# Designing a nanobody against UPF0102 protein UW68_C0042G0005

The target is the bacterial UPF0102 protein UW68_C0042G0005.

Target sequence: MKKDNKVTGNRGEMLAVEYLQKKGYKIEERNFRTRFGELDIVCWDGQILVFVEVKTKIGHDFGDPEEMVDKRKLSQVKRMGEAYLQSTYKDTPCRVDVVAVVLEKNGDVERLEHYEAVY

Starting nanobody, numbered sequentially along its chain: QVQLQESGGGLVQPGGSLRLSCAASGSISNILYMGWYRQAPGKQREQVATIFSSGTIFYADSVKGRFTISRDNAKNTVYLQMNSLKPEDTAVYYCNAFYFENRNVVRKSWGQGTQVTVSS

Modelled complex:
């Protein structure tokens, strides 16, 4: 039980980071804390600053990206991202993405789906 | 598509060693990571070791220090060197790969499995 949780618990975000890097994104921050909460991943897709929320789901069915992370959470991520921009990257285009890590019932990672520009 | 072929399983005495191999073919440039899982009779499949295309490596606690995963990029083959084998390592060992099905989706492919038996 605990060994399966250790393997699964760290793999979602690590998989997301490896996925983004392989895709050519440049990782800027991980688990960046703000007064409004935590940004899971901050990265660059070319000249666009991307704030990535990593979501883990169990099962075979996907809803819309908004069903994976509620609208309040997505709005919070956008505000944290905008605050991040004010100090360093003024006027930089930005967006919010979701990386969904889909698990089988036994906790194994089945697949990863990336939803760009969800907010 | 990525196809995986495992080899190297067998019967070994406690304390012995085996090296498993997993050769990948097909759309191999799209592989994000490869790794090994194992499943003992009556147990759920568990992760053993993973090597990402970046070179990042992960090991399950139960095998850390005894097993080593490595990759030969020229042969598109991943190896699992298993040392100091114990009866509890007895299982079918499966190679897997995560690869880009398209730009935004990564999915898993599995090999057929190779039996490792450590007799007490």
């Amino acid at each position: 039980m605990k060994k399966d949780n250790k393997v699964t618990g760290n793999r979602g975000e690590m998989l997301a980071v490896e996925y983004l890097q392989k895709k050519g994104y440049k990782i800027e921050e991980r688990n960046f804390r703000t007064r409004f909460g935590e940004l899971d991943i901050v990265c660059w897709d070319g000249q666009i600053l991307v704030f990535v929320e990593v979501k883990t789901k169990i099962g075979h069915d996907f809803g819309d990206p908004e069903e994976m992370v509620d609208k309040r959470k997505l709005s919070q991520v956008k505000r944290m991202g905008e605050a991040y921009l004010q100090s360093t990257y003024k006027d930089t285009p930005c967006r919010v993405d979701v990386v969904a890590v889909v698990l089988e019932k036994n906790g194994d990672v089945e697949r990863l789906e990336h939803y760009e520009a969800v907010y | 598509q990525v196809q995986l072929q495992e080899s190297g399983g067998g019967l070994v005495q406690p304390g012995g060693s085996l090296r498993l191999s997993c050769a990948a073919s097909g759309s191999i440039s799209n592989i994000l990571y490869m790794g090994w899982y194992r499943q003992a009779p009556g147990k759920q499949r568990e992760q053993v070791a993973t090597i990402f295309s970046s070179g990042t490596i992960f090991y399950a606690d139960s095998v850390k220090g005894r097993f080593t995963i490595s990759r030969d990029n020229a042969k598109n083959t991943v190896y699992l060197q298993m040392n100091s084998l114990k009866p509890e390592d007895t299982a079918v060992y499966y190679c897997n790969a995560f690869y880009f099905e398209n730009r935004n989706v990564v999915r898993k492919s599995w090999g057929q499995g190779t039996q490792v038996t450590v007799s007490s």

Every structure and binding outcome here comes from computation rather than measurement.

## The CDR3 strand and CDR2

The first variant is T56R/V105I/V106A. In the binder's CDR2, T56 hydrogen-bonds to target E18. In CDR3, V105 rests against target E113, while V106 touches Y19 and pairs its backbone with L112. Compared with the starting design, the variant is predicted to bind more tightly, and all three mutations carry forward.

R56 trades the hydrogen bond for contact with target M14 and E18, I105 only grazes Y19 and L112, and binder F98 gains contact with L112. A106 keeps what valine had, which makes sense for a backbone pairing that needs no large side chain. No single mutation can take the credit.

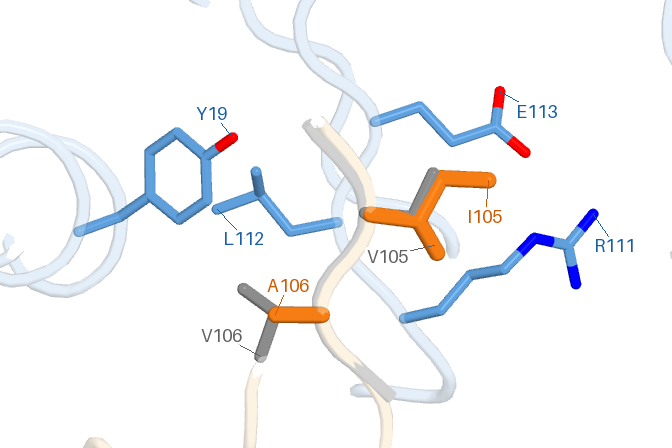
V106A and V105I near target Y19, R111, L112 and E113, with old side chains in gray, new ones in orange and target residues in blue. Only one of the repeated predictions is pictured each time, with dashes for its possible hydrogen bonds; the description keeps to bonds found in a majority of the models.

## The hydrophobic patch against the helix

Next comes L32F/F98Y/A106V. Binder L32, in CDR1, lies against E18, Y19 and K22 on the target's helix. F98, in CDR3, covers target L15, V109, R111 and L112, and A106 meets Y19 and L112. In predicted binding, the best design so far has a large advantage over this variant.

The variant has no reliable modelled position on the target. Each mutation adds bulk, so crowding is plausible. Valine at 106 was already accommodated in the starting design, which casts more suspicion on the other two.

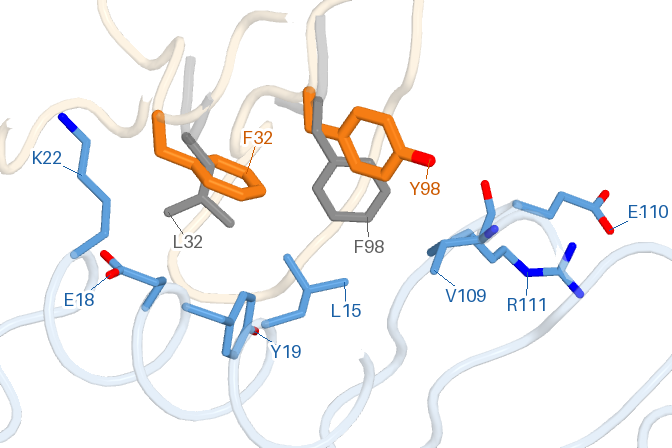
F98Y and L32F overlaid on the earlier design's pose, with target L15, E18, Y19, K22, V109 and R111.

I31L/F98T/F100L alters binder I31, which just brushes target K22, along with two CDR3 rings: F98, over the patch around L15, and F100, against Y19, K22 and K23. Introduced into this binder, the combination is a major setback for predicted binding.

No convincing complex emerges. Threonine and leucine offer less nonpolar surface than phenylalanine and may leave gaps, though the effects cannot be separated.

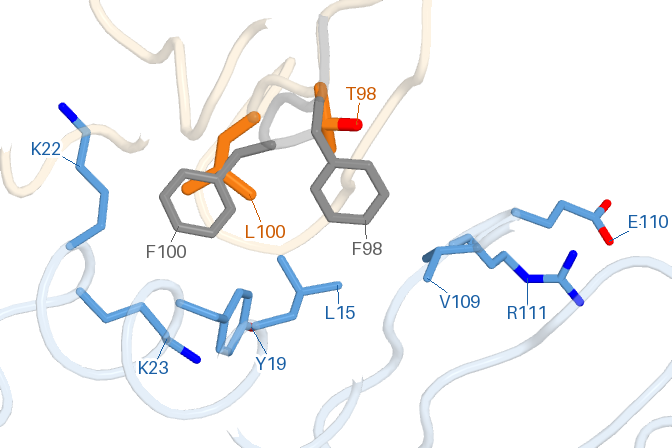
F98T and F100L placed on the earlier pose, with target L15, Y19, K22, K23, V109 and R111.

Y33F/F52A/F100Y touches all three CDRs. Binder Y33 contacts target L15, F52 contacts L15 and E18, and F100 contacts Y19, K22 and K23. Bearing these mutations, the binder is predicted to hold the target far less strongly.

Its placement becomes uncertain. Removing the F52 ring is the most drastic change, but the hydroxyl lost at 33 or added at 100 could also matter.

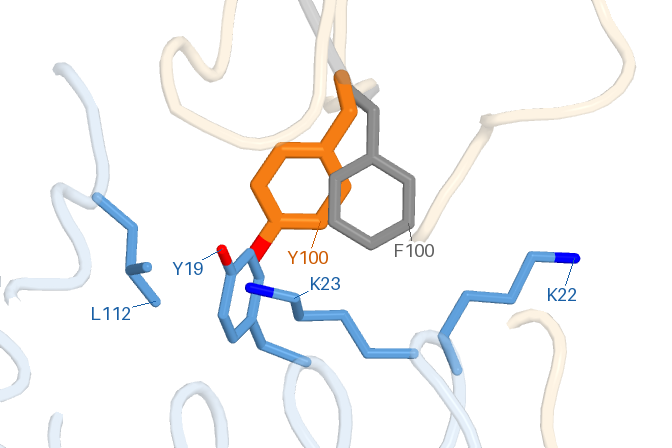
F100Y superimposed on the earlier pose, near target Y19, K22, K23 and L112.

L32K changes only the CDR1 leucine that sits against target E18, Y19 and K22. One would expect this variant to bind much more weakly than the best design so far.

The prediction settles on no clear binding mode. Lysine could in principle pair with E18, but it also brings a positive charge close to K22. The site probably suits a compact, nonpolar side chain that can nestle against Y19 and the carbon stems of its charged neighbors.

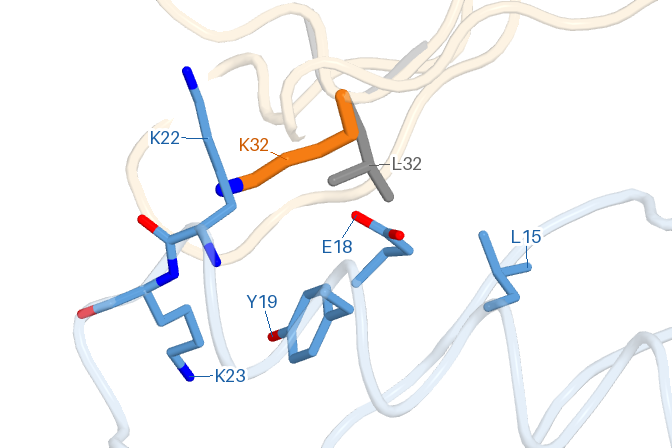
L32K overlaid on the earlier pose, among target L15, E18, Y19, K22 and K23.

## The CDR2 edge

F58E replaces a CDR2 phenylalanine that makes no consistent contact with the target. Set against the best design so far, the variant is predicted to bind more tightly, so E58 stays.

The glutamate lightly touches target R11 and M14. Binder F52 also gains contact with M14, and N104 adds a hydrogen bond to the backbone of target H114. A negative charge near R11 is a reasonable explanation, although the direct contact is faint in this model.

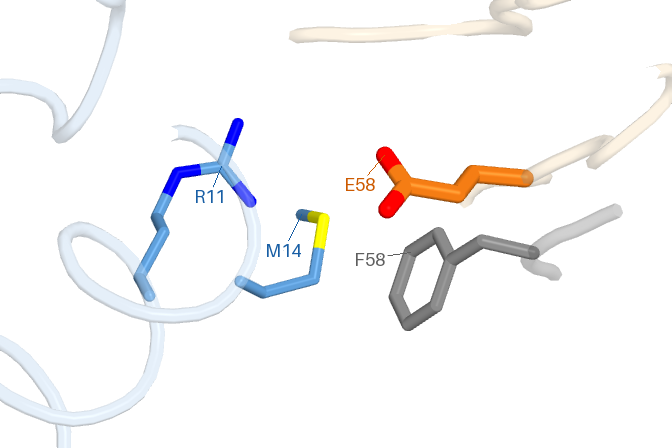
F58E beside target R11 and M14.

## The CDR3 tip and neighboring loops

In L32G/R103P/I105A, the leucine against the helix changes along with two CDR3 residues. Binder R103 hydrogen-bonds through backbone to target Y19 and K23 and forms a salt bridge with E116, while I105 skims Y19, L112 and E113. On predicted binding, the advantage goes to the best design so far, by a wide margin.

The variant cannot be placed with confidence. Glycine removes the side chain at 32, and proline lacks both arginine's charge and a backbone NH. Either could be damaging, and the contribution of I105A is unknown.

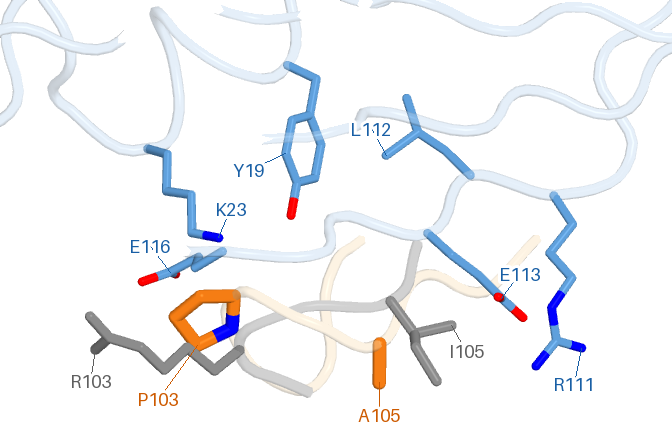
R103P and I105A on the earlier pose, with target Y19, K23, L112, E113 and E116.

L32Y/F100L/N104D alters binder L32 and F100, which both meet target Y19 and K22, plus N104, which pairs its backbone with H114 and hydrogen-bonds to E116. Introduced together, these mutations are a severe setback for predicted binding.

There is no trustworthy pose to inspect. Aspartate would put a negative charge near target E116, but the changes against the helix might be enough to explain the loss.

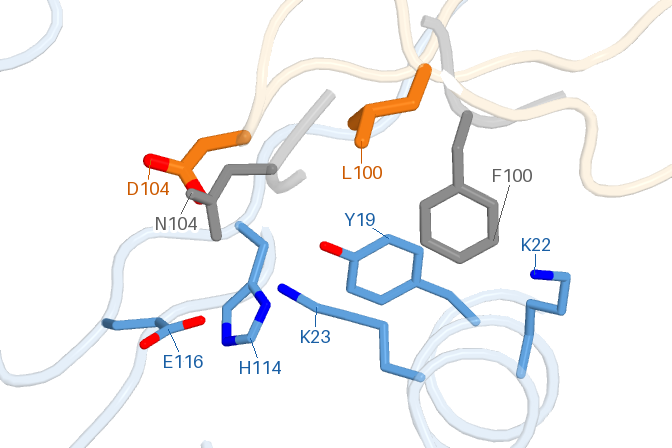
N104D and F100L with target Y19, K22, K23, H114 and E116.

S53G removes the side chain of a CDR2 serine that makes only glancing contact with target K22. Bearing this mutation, the binder is predicted to bind less strongly.

G53 has no persistent target contact. Further away, binder F98 loses target L15, and N104 loses a hydrogen bond to the H114 backbone. Serine may help set the loop's shape, with small shifts spreading across the interface.

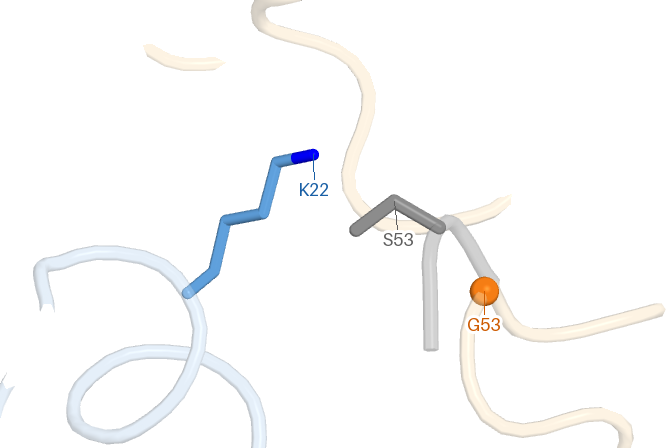
S53G near target K22.

R103P/N104Y/A106V falls entirely within CDR3. Binder R103 engages target Y19, K23 and E116, N104 engages H114 and E116, and A106 touches Y19 while pairing with L112. One would expect the variant to bind far more weakly than the best design so far.

No dependable complex is modelled. This stretch lies along a target strand, where hydrogen bonds require precise backbone geometry. A proline followed by bulkier side chains could disturb that alignment, though none is tested alone.

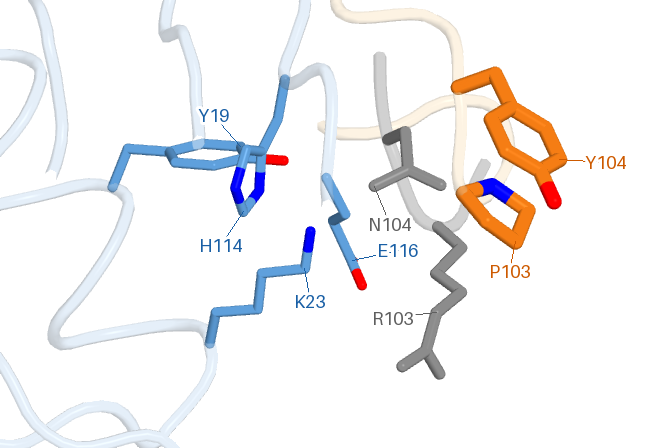
N104Y and R103P laid over the earlier pose, with target Y19, K23, H114 and E116.

F100M swaps the binder's ring against target Y19, K22 and K23 for a flexible, sulfur-containing chain. The variant and the best design so far are predicted to bind about equally, and F100 is retained.

Methionine still reaches Y19 and K22, although it loses K23, and binder A106 slips away from Y19. A sizeable hydrophobic side chain appears sufficient here, even without a ring.

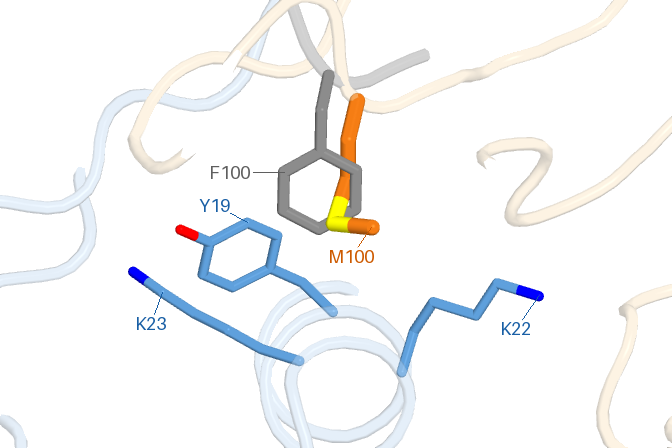
F100M against target Y19, K22 and K23.

S29D puts a negative charge on a CDR1 residue at the fringe of target K22. Against the best design so far, predicted binding is roughly a tie, so serine stays.

Aspartate also only grazes K22, with no salt bridge. Opposite charges probably gain little when they remain loosely associated and exposed to water.

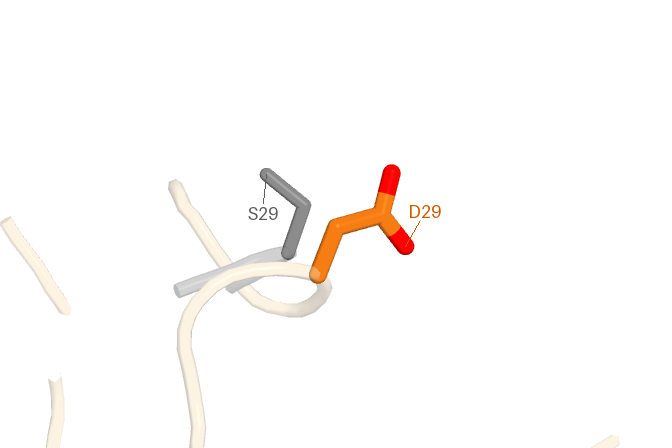
S29D, with no target residue close enough to be drawn.

## CDR1 and CDR2 along the helix

Y33G strips away the binder tyrosine that leans on target L15. Introduced into this design, it is a large setback for predicted binding.

The model no longer finds a convincing arrangement for the pair. Glycine may leave a hollow beside L15 and loosen CDR1.

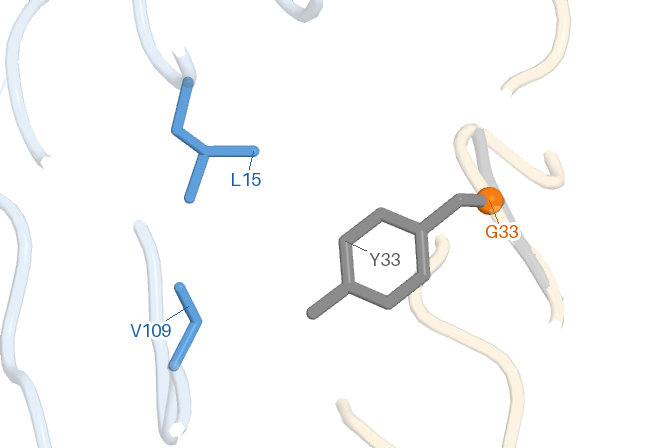
Y33G on the earlier pose, near target L15 and V109.

L32Y now appears alone, replacing the binder leucine that contacts target E18, Y19 and K22. Bearing this mutation, the binder is expected to bind much less strongly.

Y32 touches Y19 and K22 but loses E18. Binder F52 loses target M14, and F98 loses L15. New salt bridges, from binder R56 to target E18 and binder K108 to target D108, apparently do not compensate. The larger ring probably disturbs the surrounding hydrophobic fit.

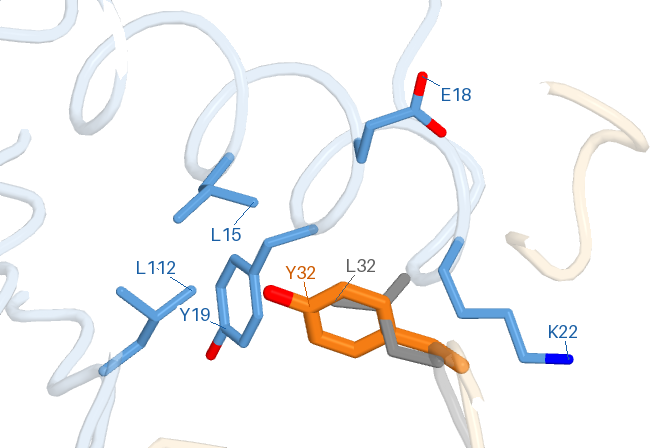
L32Y among target L15, E18, Y19, K22 and L112.

Y33M puts methionine in place of the CDR1 tyrosine next to target L15. One would expect it to bind far more weakly than the best design so far.

As with glycine, the pose is unreliable, so hydrophobicity alone seems insufficient. Tyrosine's flat shape or its hydroxyl may be needed. The earlier Y33F came with other mutations and cannot settle which.

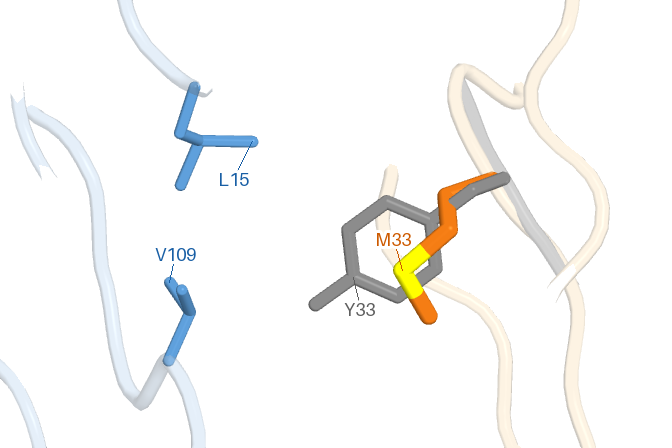
Y33M overlaid on the earlier pose, near target L15 and V109.

S53P places proline at the CDR2 serine that brushes target K22. Relative to the best design so far, the variant is predicted to bind much more weakly.

P53 makes no lasting contact. Its binder neighbors suffer too: F52 loses target M14, and S54 loses its hydrogen bond to E18. N104 also drops a bond to the H114 backbone. Since both flexible glycine and rigid proline fare worse, serine likely supports a particular loop conformation.

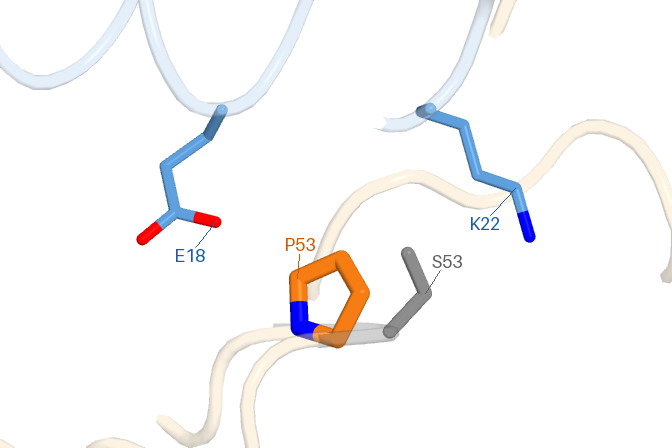
S53P near target E18 and K22.

L32I changes the branching of the binder side chain against target E18, Y19 and K22. In predicted binding, the advantage goes to the variant, and I32 carries forward.

Isoleucine keeps the same partners, while binder N104 and K108 lose hydrogen bonds to the backbones of target H114 and V109. The contacts therefore do not explain the gain. Isoleucine does preserve the size and nonpolar character that lysine and tyrosine lack, and it may fit more snugly.

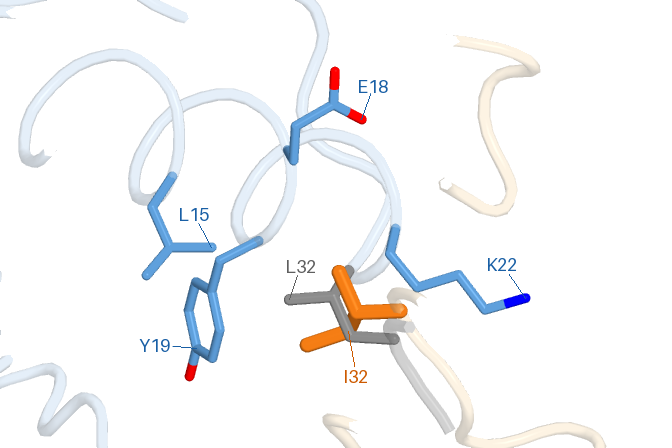
L32I among target L15, E18, Y19 and K22.

## CDR3 against the helix

F100M returns, this time alongside I32, again replacing the binder ring that covers target Y19, K22 and K23. Introduced into this design, it is essentially neutral for predicted binding and is not kept.

M100 holds on to Y19 and K22, and binder A106 again loses Y19. N104 exchanges its hydrogen bond to target K23 for bonds to E116 and the H114 backbone. The tolerance for methionine thus holds in both backgrounds.

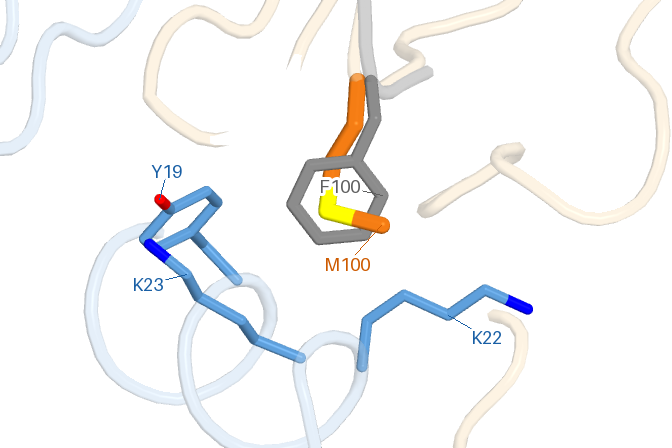
F100M beside target Y19, K22 and K23.

## The whole interface

The best design overall carries L32I/T56R/F58E/V105I/V106A. It is predicted to bind far better than the starting nanobody, with a confidently modelled interface.

Final sequence: QVQLQESGGGLVQPGGSLRLSCAASGSISNIIYMGWYRQAPGKQREQVATIFSSGRIEYADSVKGRFTISRDNAKNTVYLQMNSLKPEDTAVYYCNAFYFENRNIARKSWGQGTQVTVSS

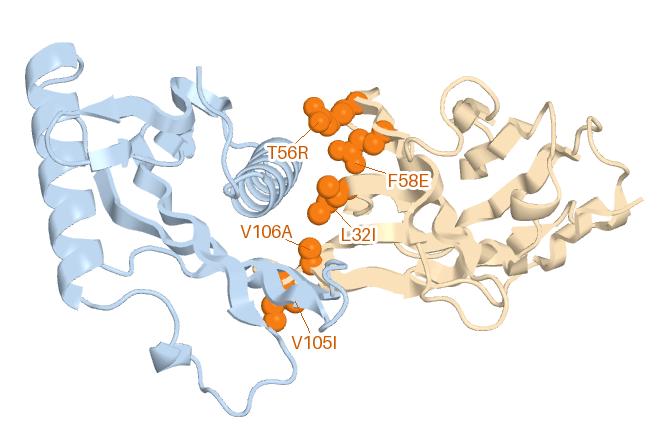
The final complex, with the target in pale blue, the binder in pale orange and side chains that differ from the start as orange spheres.

The predictions favor a binder that covers the target's helix with well-fitted hydrophobic side chains. Against E18, Y19 and K22, binder position 32 does best with isoleucine, followed by leucine. Position 100 accepts phenylalanine or methionine against Y19 and K22. F52 covers target M14 and E18, and F98 covers V109, R111 and L112, though both were changed only in combinations. Binder Y33 and S53 are worth keeping even though neither is a prominent contact in the final model, perhaps because they support their loops.

Polar contacts frame this patch. Binder S54 hydrogen-bonds to target E18, and in the final model E58 forms a salt bridge with R11, R103 with E116, and framework R45 with E104. Of these, only the glutamate at 58 has a predicted benefit shown in isolation. CDR3 should keep the backbone pairing of N104 and A106 with target H114 and L112, and alanine is large enough at 106.

The predictions argue against lysine or tyrosine at 32, glycine or methionine at 33, and glycine or proline at 53. They also disfavor the combinations that shrink F52 or F98 or put proline at 103, and they show no clear reward for a negative charge at 29.